Client: A tryptophan in one of the target's loops sits among side chains from both VH and VL of my antibody Fv. The target is an outer membrane lipoprotein BamD-like domain-containing protein from Cytophagales.

Its sequence is: MKNRLNFTLKPENLVVELLNTAEHYYEQGSYELATSYYTQVIALEPTQANLTYALYMRGMAHYECGEHADALIDWQQAQDLGFEHPWGIDLMELIK

The starting Fv is: VH: QVQLVESGGGVVQPGGSLRLSCAASGFTSSMKFMHWVRQVPGKGLEWVAIIISQRGLAYYADSVQGRFTISRDNSKKTLFLRMNSLRAEDTAVYYCAKPGPREGGIDYWGQGTLVTVSS VL: DIQMTQSPSTLSASVGDRVTITCRASQGIGKRLAWYQQKPGKAPKLLIYKATILPSGVPSRFSGSGSGTEFTLTITSLQPEDFATYYCQQSKKLPTFGQGTKVEIK

Predicted complex (target, then binder):
């Protein structure tokens, strides 16, 4: 039974749960909580897809709070990792 | 479960204004992106505007930039399109539209509301 | 803006035929392309996103292919309910639609 730790605490399952929790708080307008959960996703060094999504959404949560400098930092990091907005929007240009 | 219902269309003279409304139900958790798309009767689809944040961050097609404003009322789950300085070429059926979880595709559409701009 | 050009503008086909509709982008869009079906008096319905992926509930006779600037929608066995107008739409930049292809059933 060489993978017992994987049965009880799989990193991808935790990342998915944290992303779902962050999404829940973001949709409710609880942006500080959303930011906290996206930060936990980022700290787990997830797949590049989940990392860029978490950075994009943490930037959105910062933007919703009026924290434009923090949003730009997160969006720049996502862009450096190859993030493309789902609708072709240049977020950096909007709030420079 | 997801439903979009447009209203507010009508006849208006050139230079006039209208505000379209879109009532959304079943969308509380996924209001991140909302679109307006229009279609001249018997013609093709034209994208008009997107709102991408709860605070109102938005983008517009060149044909409507500076004249139209997309907005929403988060408490009533309602999307709006305020149309100013209307022109004959703005005559169209206007659809409220929302993507699902899938990127780049628009899964949910309302029935449309007709705007007619004529003298 | 990225311009989307569809061909043909209209086609006529019989039930059971294989139908092919093409969409050309004025610049590279990767796979950021969606296809829609619209029947008269109805709102558009999403058929394909990311150039090739069928949403749940779309019949498997529909398929999409292509990347970059050239894309194809194929219906492998045309059914009477497939009479409609089809639109492509890019999302590499702010969205734009093709002008539409009307499919008429003989």

Consultant: That is Trp87, numbering sequentially along each chain. VH Phe33, His35, Ile50, Pro99 and Ile106 surround it, along with VL Ser91. I'll mark binder residues VH or VL, and the rest belong to the target. Every structure and change in binding here is a computer prediction, with nothing measured.

Client: What happens with lysine in place of VH Pro99, which rests against Trp87?

Consultant: That design is predicted to bind far worse, and no reliable bound arrangement emerges. A long, charged side chain probably fits poorly beside the indole ring, and losing proline may also loosen CDR-H3. The starting Fv remains the template, meaning the best design so far.

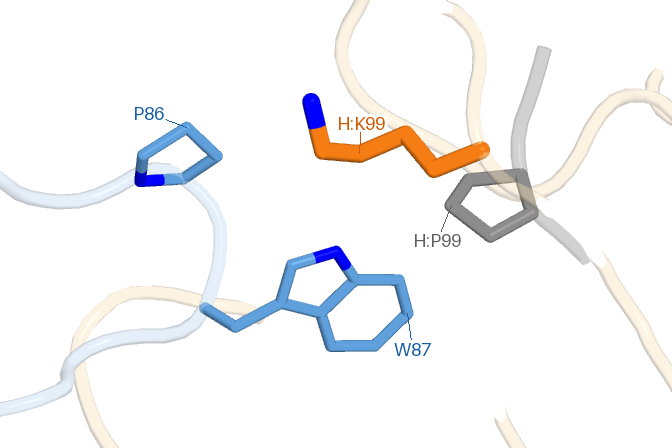
Lysine in place of VH Pro99 near Pro86 and Trp87, with the old side chain gray, the new one orange and the target's residues blue. Here and below, any dashes link polar atoms that lie close in one sampled model; only those that persist from model to model count as bonds in the text.

Client: And phenylalanine in place of VH Ile52, the CDR-H2 residue touching Ile89?

Consultant: Predicted binding is about level, so the template stands. The ring keeps Ile89 and reaches Met60, Leu91 and Leu94, while VH Arg55 meets Tyr63. This hydrophobic patch seems to have room for it, though the extra contacts bring no clear benefit.

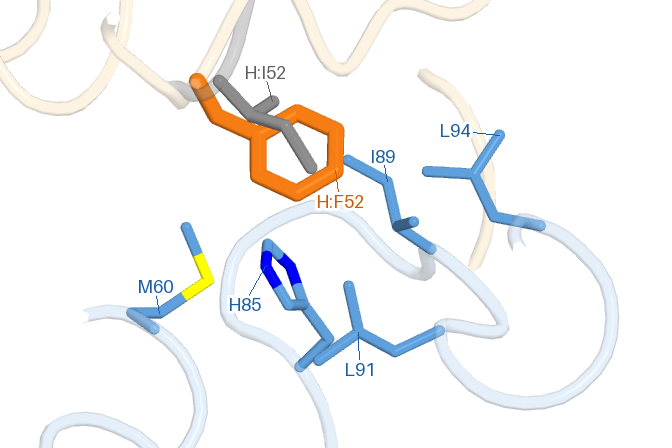
Phenylalanine in place of VH Ile52, shown with Met60, Ile89, Leu91 and Leu94.

Client: How about isoleucine in place of VH Pro99, next to Trp87?

Consultant: It underperforms badly in silico and is dropped, with no trustworthy pose to inspect. Since a hydrophobic replacement fails as lysine does, charge alone is an unlikely explanation. Proline's compact ring or constrained backbone may be what matters.

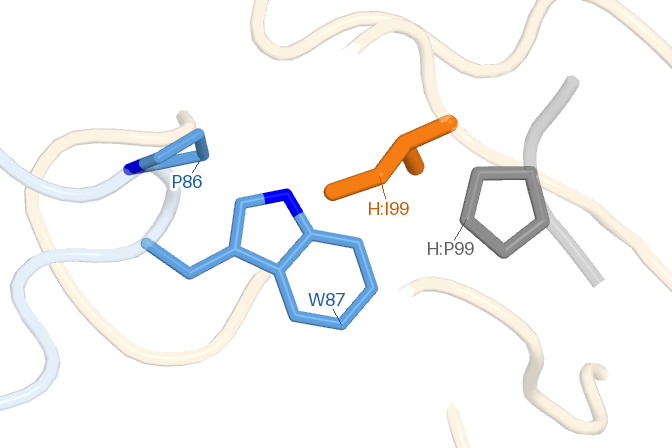
Isoleucine in place of VH Pro99, beside Pro86 and Trp87.

Client: VL Ser91, in CDR-L3, also touches Trp87. What does arginine in its place do?

Consultant: The design is predicted to bind worse, so serine stays. Arginine still meets Trp87 and hydrogen-bonds to the Pro86 backbone, but VL Arg32 loses its own bond to that backbone. The bulky newcomer may simply displace a useful neighbour.

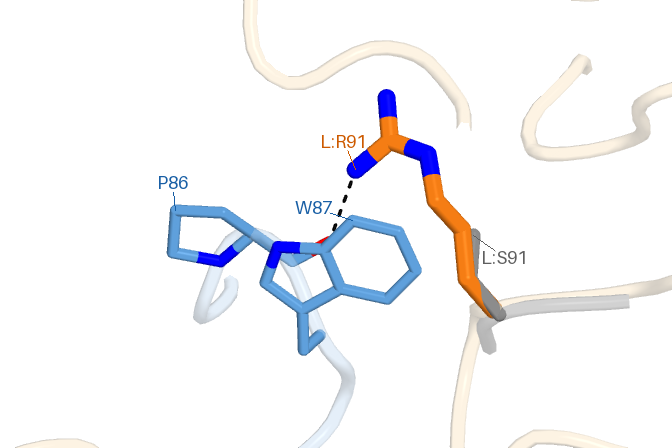
Arginine in place of VL Ser91, with the target's Pro86 and Trp87.

Client: What about leucine in place of VH Ile52, against Ile89?

Consultant: This design outperforms the template in silico and takes over that role. Leucine still touches Ile89, and the differences lie nearby. VH Ser53 gains a hydrogen bond to Glu64, VH Arg55 meets Tyr63, and VH Leu57 meets Met60. Meanwhile VH Gln54 loses its bond to Tyr31, and the backbones of VH Gln54 and Arg55 let go of Glu64. Moving the side chain's branch point may let CDR-H2 settle better against the helix.

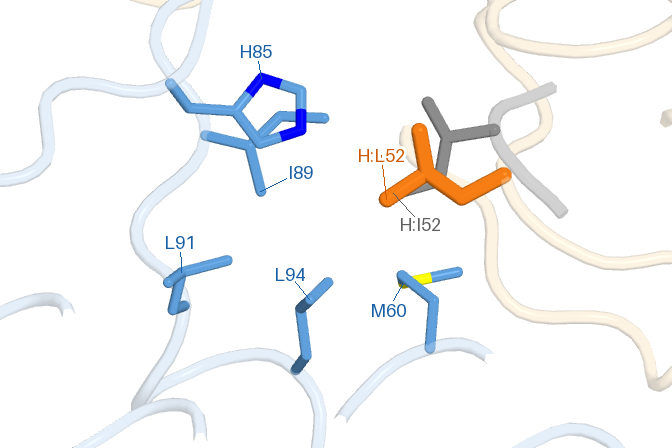
Leucine in place of VH Ile52, with Met60, Ile89, Leu91 and Leu94 in view.

Client: Suppose we combine isoleucine in place of VH Leu57 with aspartate in place of VL Ser91. The leucine touches Met60, Tyr63 and Leu94, while the serine touches Trp87 and now shares a backbone hydrogen bond with Gly88.

Consultant: Together they are predicted to bind far worse, and neither is kept. VH Ile57 misses Met60, and VL Asp91 lies against Pro86 and Trp87 without the Gly88 bond. The salt bridge from VH Arg72 to Glu64 also goes, as does the bond from VL Arg32 to the His85 backbone. Burying a carboxylate could be costly, as could looser packing on the helix, but the effects cannot be separated.

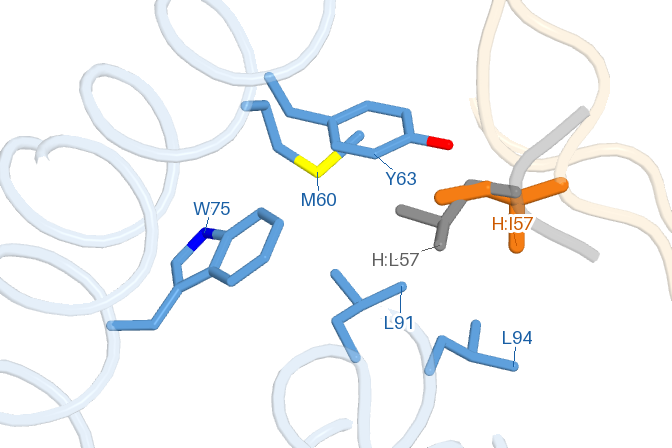
Isoleucine in place of VH Leu57, shown with Met60, Tyr63 and Leu94.

Client: VH Ser53 touches Tyr63 and hydrogen-bonds to Glu64. What if glutamate takes its place?

Consultant: In silico it underperforms by a wide margin and is set aside. There is no dependable pose, so I can only infer that a longer, acidic side chain crowds the helix and repels Glu64.

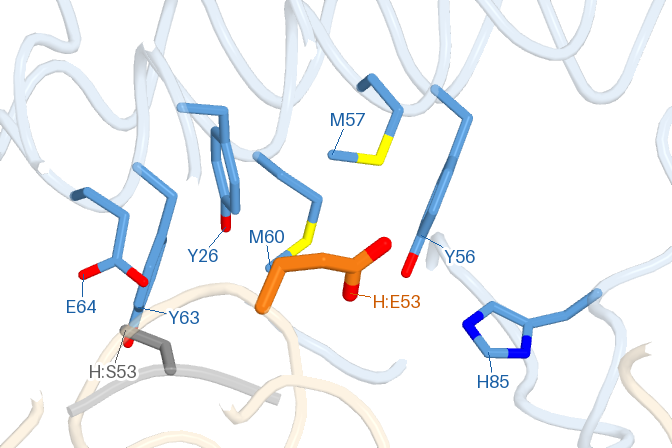
Glutamate in place of VH Ser53, overlaid on the template's pose near Met60, Tyr63 and Glu64.

Client: And alanine in place of VH Arg102, a CDR-H3 residue with no consistent target contact?

Consultant: The prediction hardly moves, and the template keeps arginine. Alanine finds no lasting partner either. The VH Met31 backbone gains a bond to Glu27, while VH Lys32 leaves Tyr26. The arginine appears to contribute little in this template.

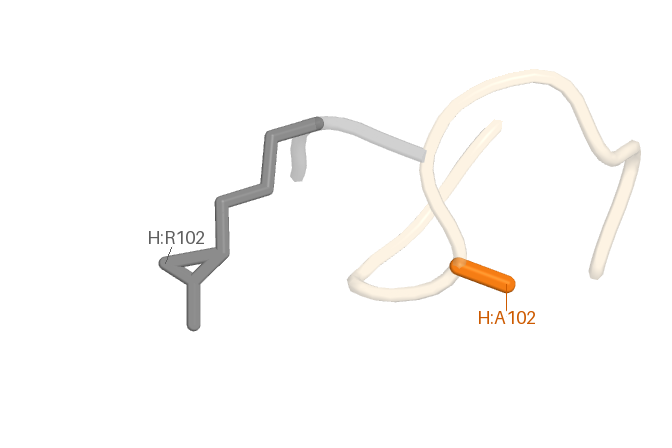
Alanine in place of VH Arg102, with the earlier binder overlaid on the new pose and no target residue near enough to draw.

Client: What about glycine in place of VH Met31 together with isoleucine in place of VH Pro101? Neither original residue holds a steady contact.

Consultant: The pair is predicted to bind better and becomes the template. VH Gly31 only grazes Tyr26, and VH Ile101 has no stable contact. Elsewhere, VH Thr28 meets Glu27, VH Ser30 bonds to the Glu27 backbone, and VH Arg102 reaches Tyr53, although VH Arg72 loses its salt bridge to Glu64. The benefit may come from reshaped loops, but neither substitution can be credited alone.

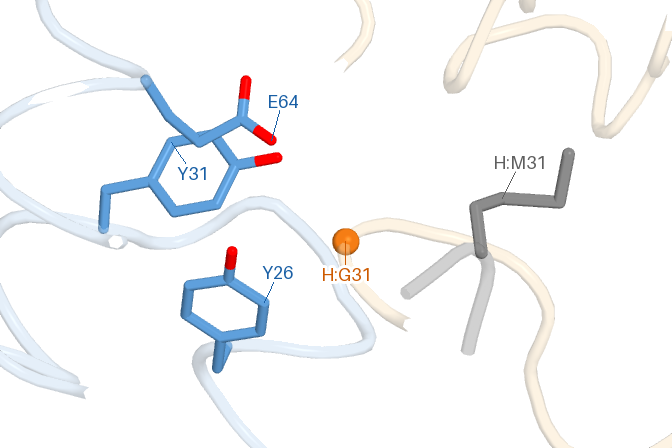
Glycine in place of VH Met31 near Tyr26, Tyr31 and Glu64, with the earlier binder superimposed on the new pose.

Client: VH Lys32, in CDR-H1, now lies against Glu23 and forms salt bridges with it and Glu27. How does proline in its place fare?

Consultant: It outperforms the template in silico and is carried forward. Proline nestles against Tyr26 and Met57, giving up those salt bridges, and the bond from VH Ser30 to Glu27 goes too. Exposed salt bridges often yield little once the cost of shedding water is paid, so a rigid ring on a nonpolar surface may be the better trade.

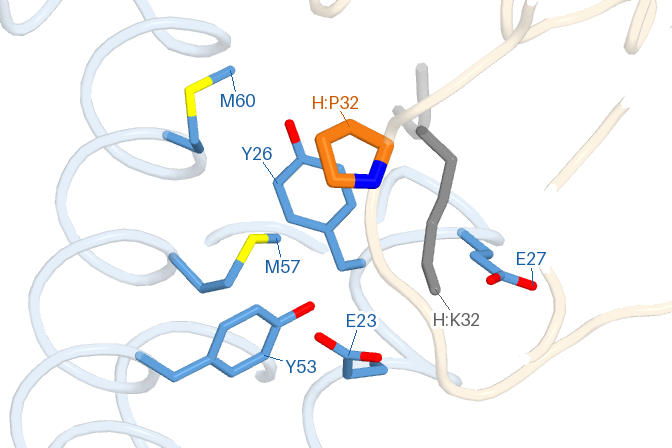
Proline in place of VH Lys32, shown with Glu23, Tyr26, Glu27 and Met57.

Client: Consider glutamate in place of VH Leu52, which touches Ile89, plus histidine in place of VH Gly104, which just brushes Pro86 and Trp87.

Consultant: That design is predicted to bind much worse, leaving the template as it is. VH Glu52 trades Ile89 for Leu94 and a hydrogen bond to Tyr63, while VH His104 has no steady partner. VH Pro32 loses Tyr26, VH Phe33 loses Tyr56 and VH Ser53 loses Tyr63, despite some gains at Pro86 and Trp87. I suspect the charge in a hydrophobic patch, though histidine could also distort CDR-H3.

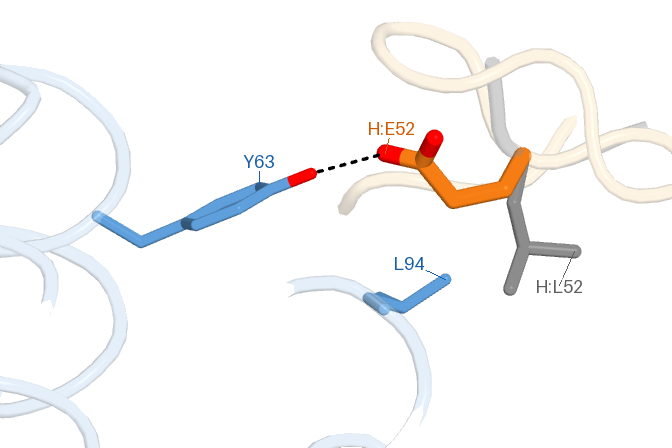
Glutamate in place of VH Leu52 beside Tyr63 and Leu94, with the earlier binder overlaid on the new pose.

Client: What of alanine in place of VH Thr28 and leucine in place of VH Ser29? The threonine now skims Glu23 and Glu27, and the serine touches Asn20.

Consultant: They perform much like the template in silico and are not adopted. VH Ala28 just reaches Glu27, and VH Leu29 holds no regular contact. This edge of the interface appears tolerant, unless opposite effects cancel.

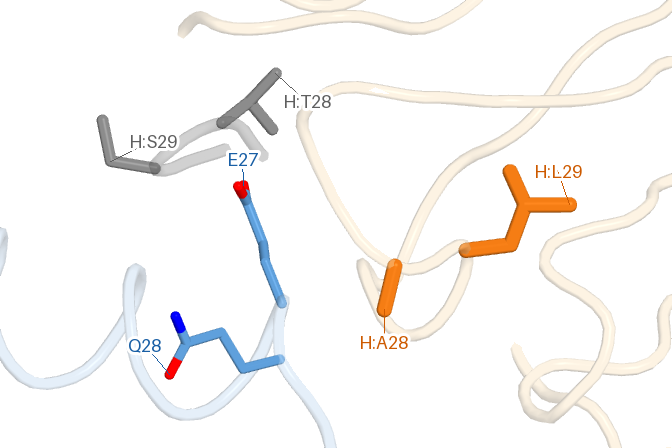
Alanine in place of VH Thr28 and leucine in place of VH Ser29 near Glu27 and Gln28, with the earlier binder superimposed on the new pose.

Client: And histidine in place of VH Ser53, with its Tyr63 contact and Glu64 hydrogen bond?

Consultant: Predicted binding is far worse, so serine remains. Histidine keeps the bond and presses against Met60, Tyr63 and Glu64, and the VH Gln54 backbone also bonds to Glu64. However, VH Ile50 loses Ile89, VH Arg55 loses its packing against Tyr63, and VH Leu57 loses Met60. Taken with the glutamate result, this suggests the position needs a small residue that lets its neighbours close in.

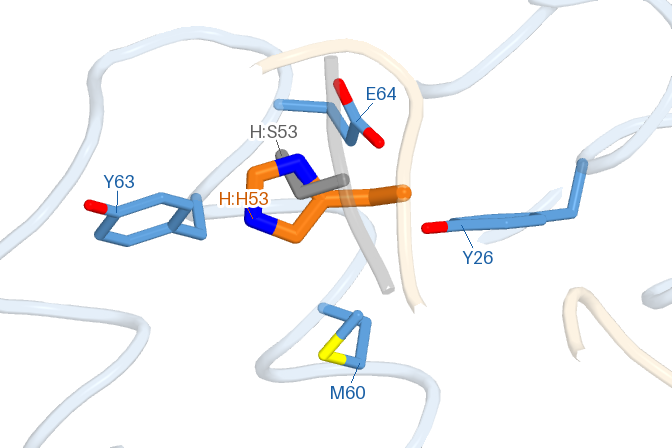
Histidine in place of VH Ser53, with Tyr26, Met60, Tyr63 and Glu64 in view.

Client: What does proline in place of VH Glu103 do? The glutamate is only in glancing contact with Pro86 and Trp87.

Consultant: It underperforms in silico and is left out. Proline sits against Pro86, but VH Arg102 loses the hydrogen bond to Asn20 and the salt bridge to Glu23 that it makes in the current template. A stiffer backbone may steer that arginine away.

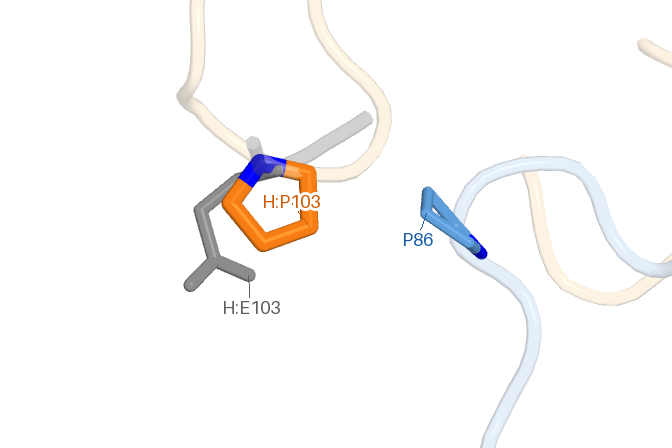
Proline in place of VH Glu103, next to the target's Pro86.

Client: How about valine in place of VL Pro95, which lies against Trp87?

Consultant: It is predicted to bind about as well, and proline is retained. Valine keeps the Trp87 contact, so another small nonpolar residue seems adequate here. Other contacts shuffle, with VH Arg102 exchanging Leu19 and Asn20 for Asn50, VH Pro32 gaining Met60, and VH Ile50 losing Ile89.

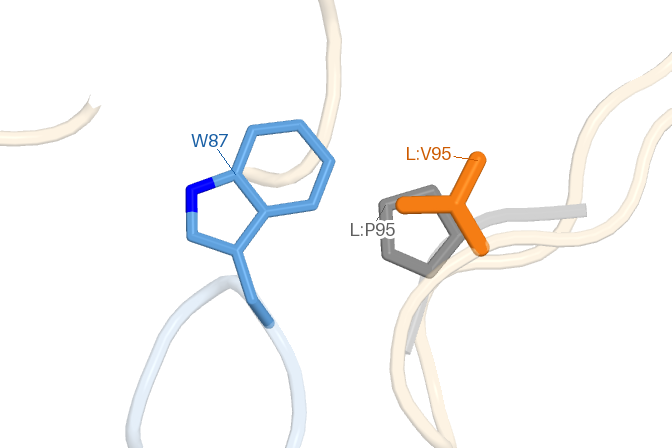
Valine in place of VL Pro95, beside Trp87.

Client: Which design comes out best overall?

Consultant: The one with glycine in place of Met31, proline in place of Lys32, leucine in place of Ile52 and isoleucine in place of Pro101, all in VH. It is predicted to bind far better than the start, with a confidently modelled interface.

Its sequence is: VH: QVQLVESGGGVVQPGGSLRLSCAASGFTSSGPFMHWVRQVPGKGLEWVAIILSQRGLAYYADSVQGRFTISRDNSKKTLFLRMNSLRAEDTAVYYCAKPGIREGGIDYWGQGTLVTVSS VL: DIQMTQSPSTLSASVGDRVTITCRASQGIGKRLAWYQQKPGKAPKLLIYKATILPSGVPSRFSGSGSGTEFTLTITSLQPEDFATYYCQQSKKLPTFGQGTKVEIK

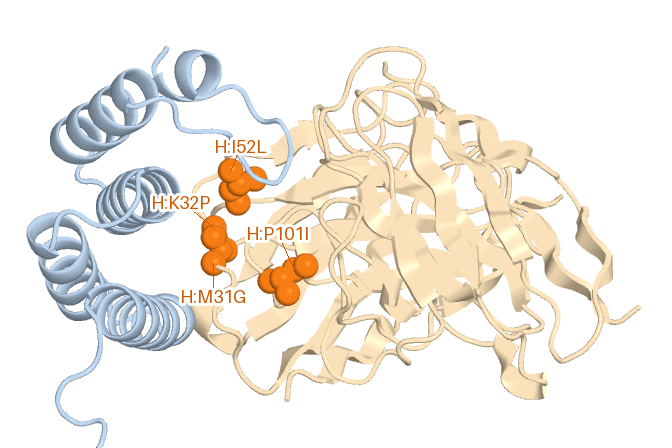
The whole complex, with the target pale blue, the binder pale orange and the side chains that differ from the start as orange spheres.

Client: So what does this target want from a binder?

Consultant: The predictions favor a snug enclosure for Trp87, built from VH Phe33, His35, Ile50, Pro99 and Ile106 with VL Ser91 and Pro95, while VL Arg32 holds Glu84 and the adjoining backbone. They favor proline at VH 32 against Tyr26 and Met57, leucines at VH 52 and 57 on the hydrophobic patch around Ile89 and Met60, and a small hydrogen-bonding serine at VH 53 beside Glu64. They argue against replacing VH Pro99, enlarging VH Ser53, putting proline at VH 103 or charge beside Trp87, and, less certainly, putting charge at VH 52. An added contact is best judged by what its neighbours lose.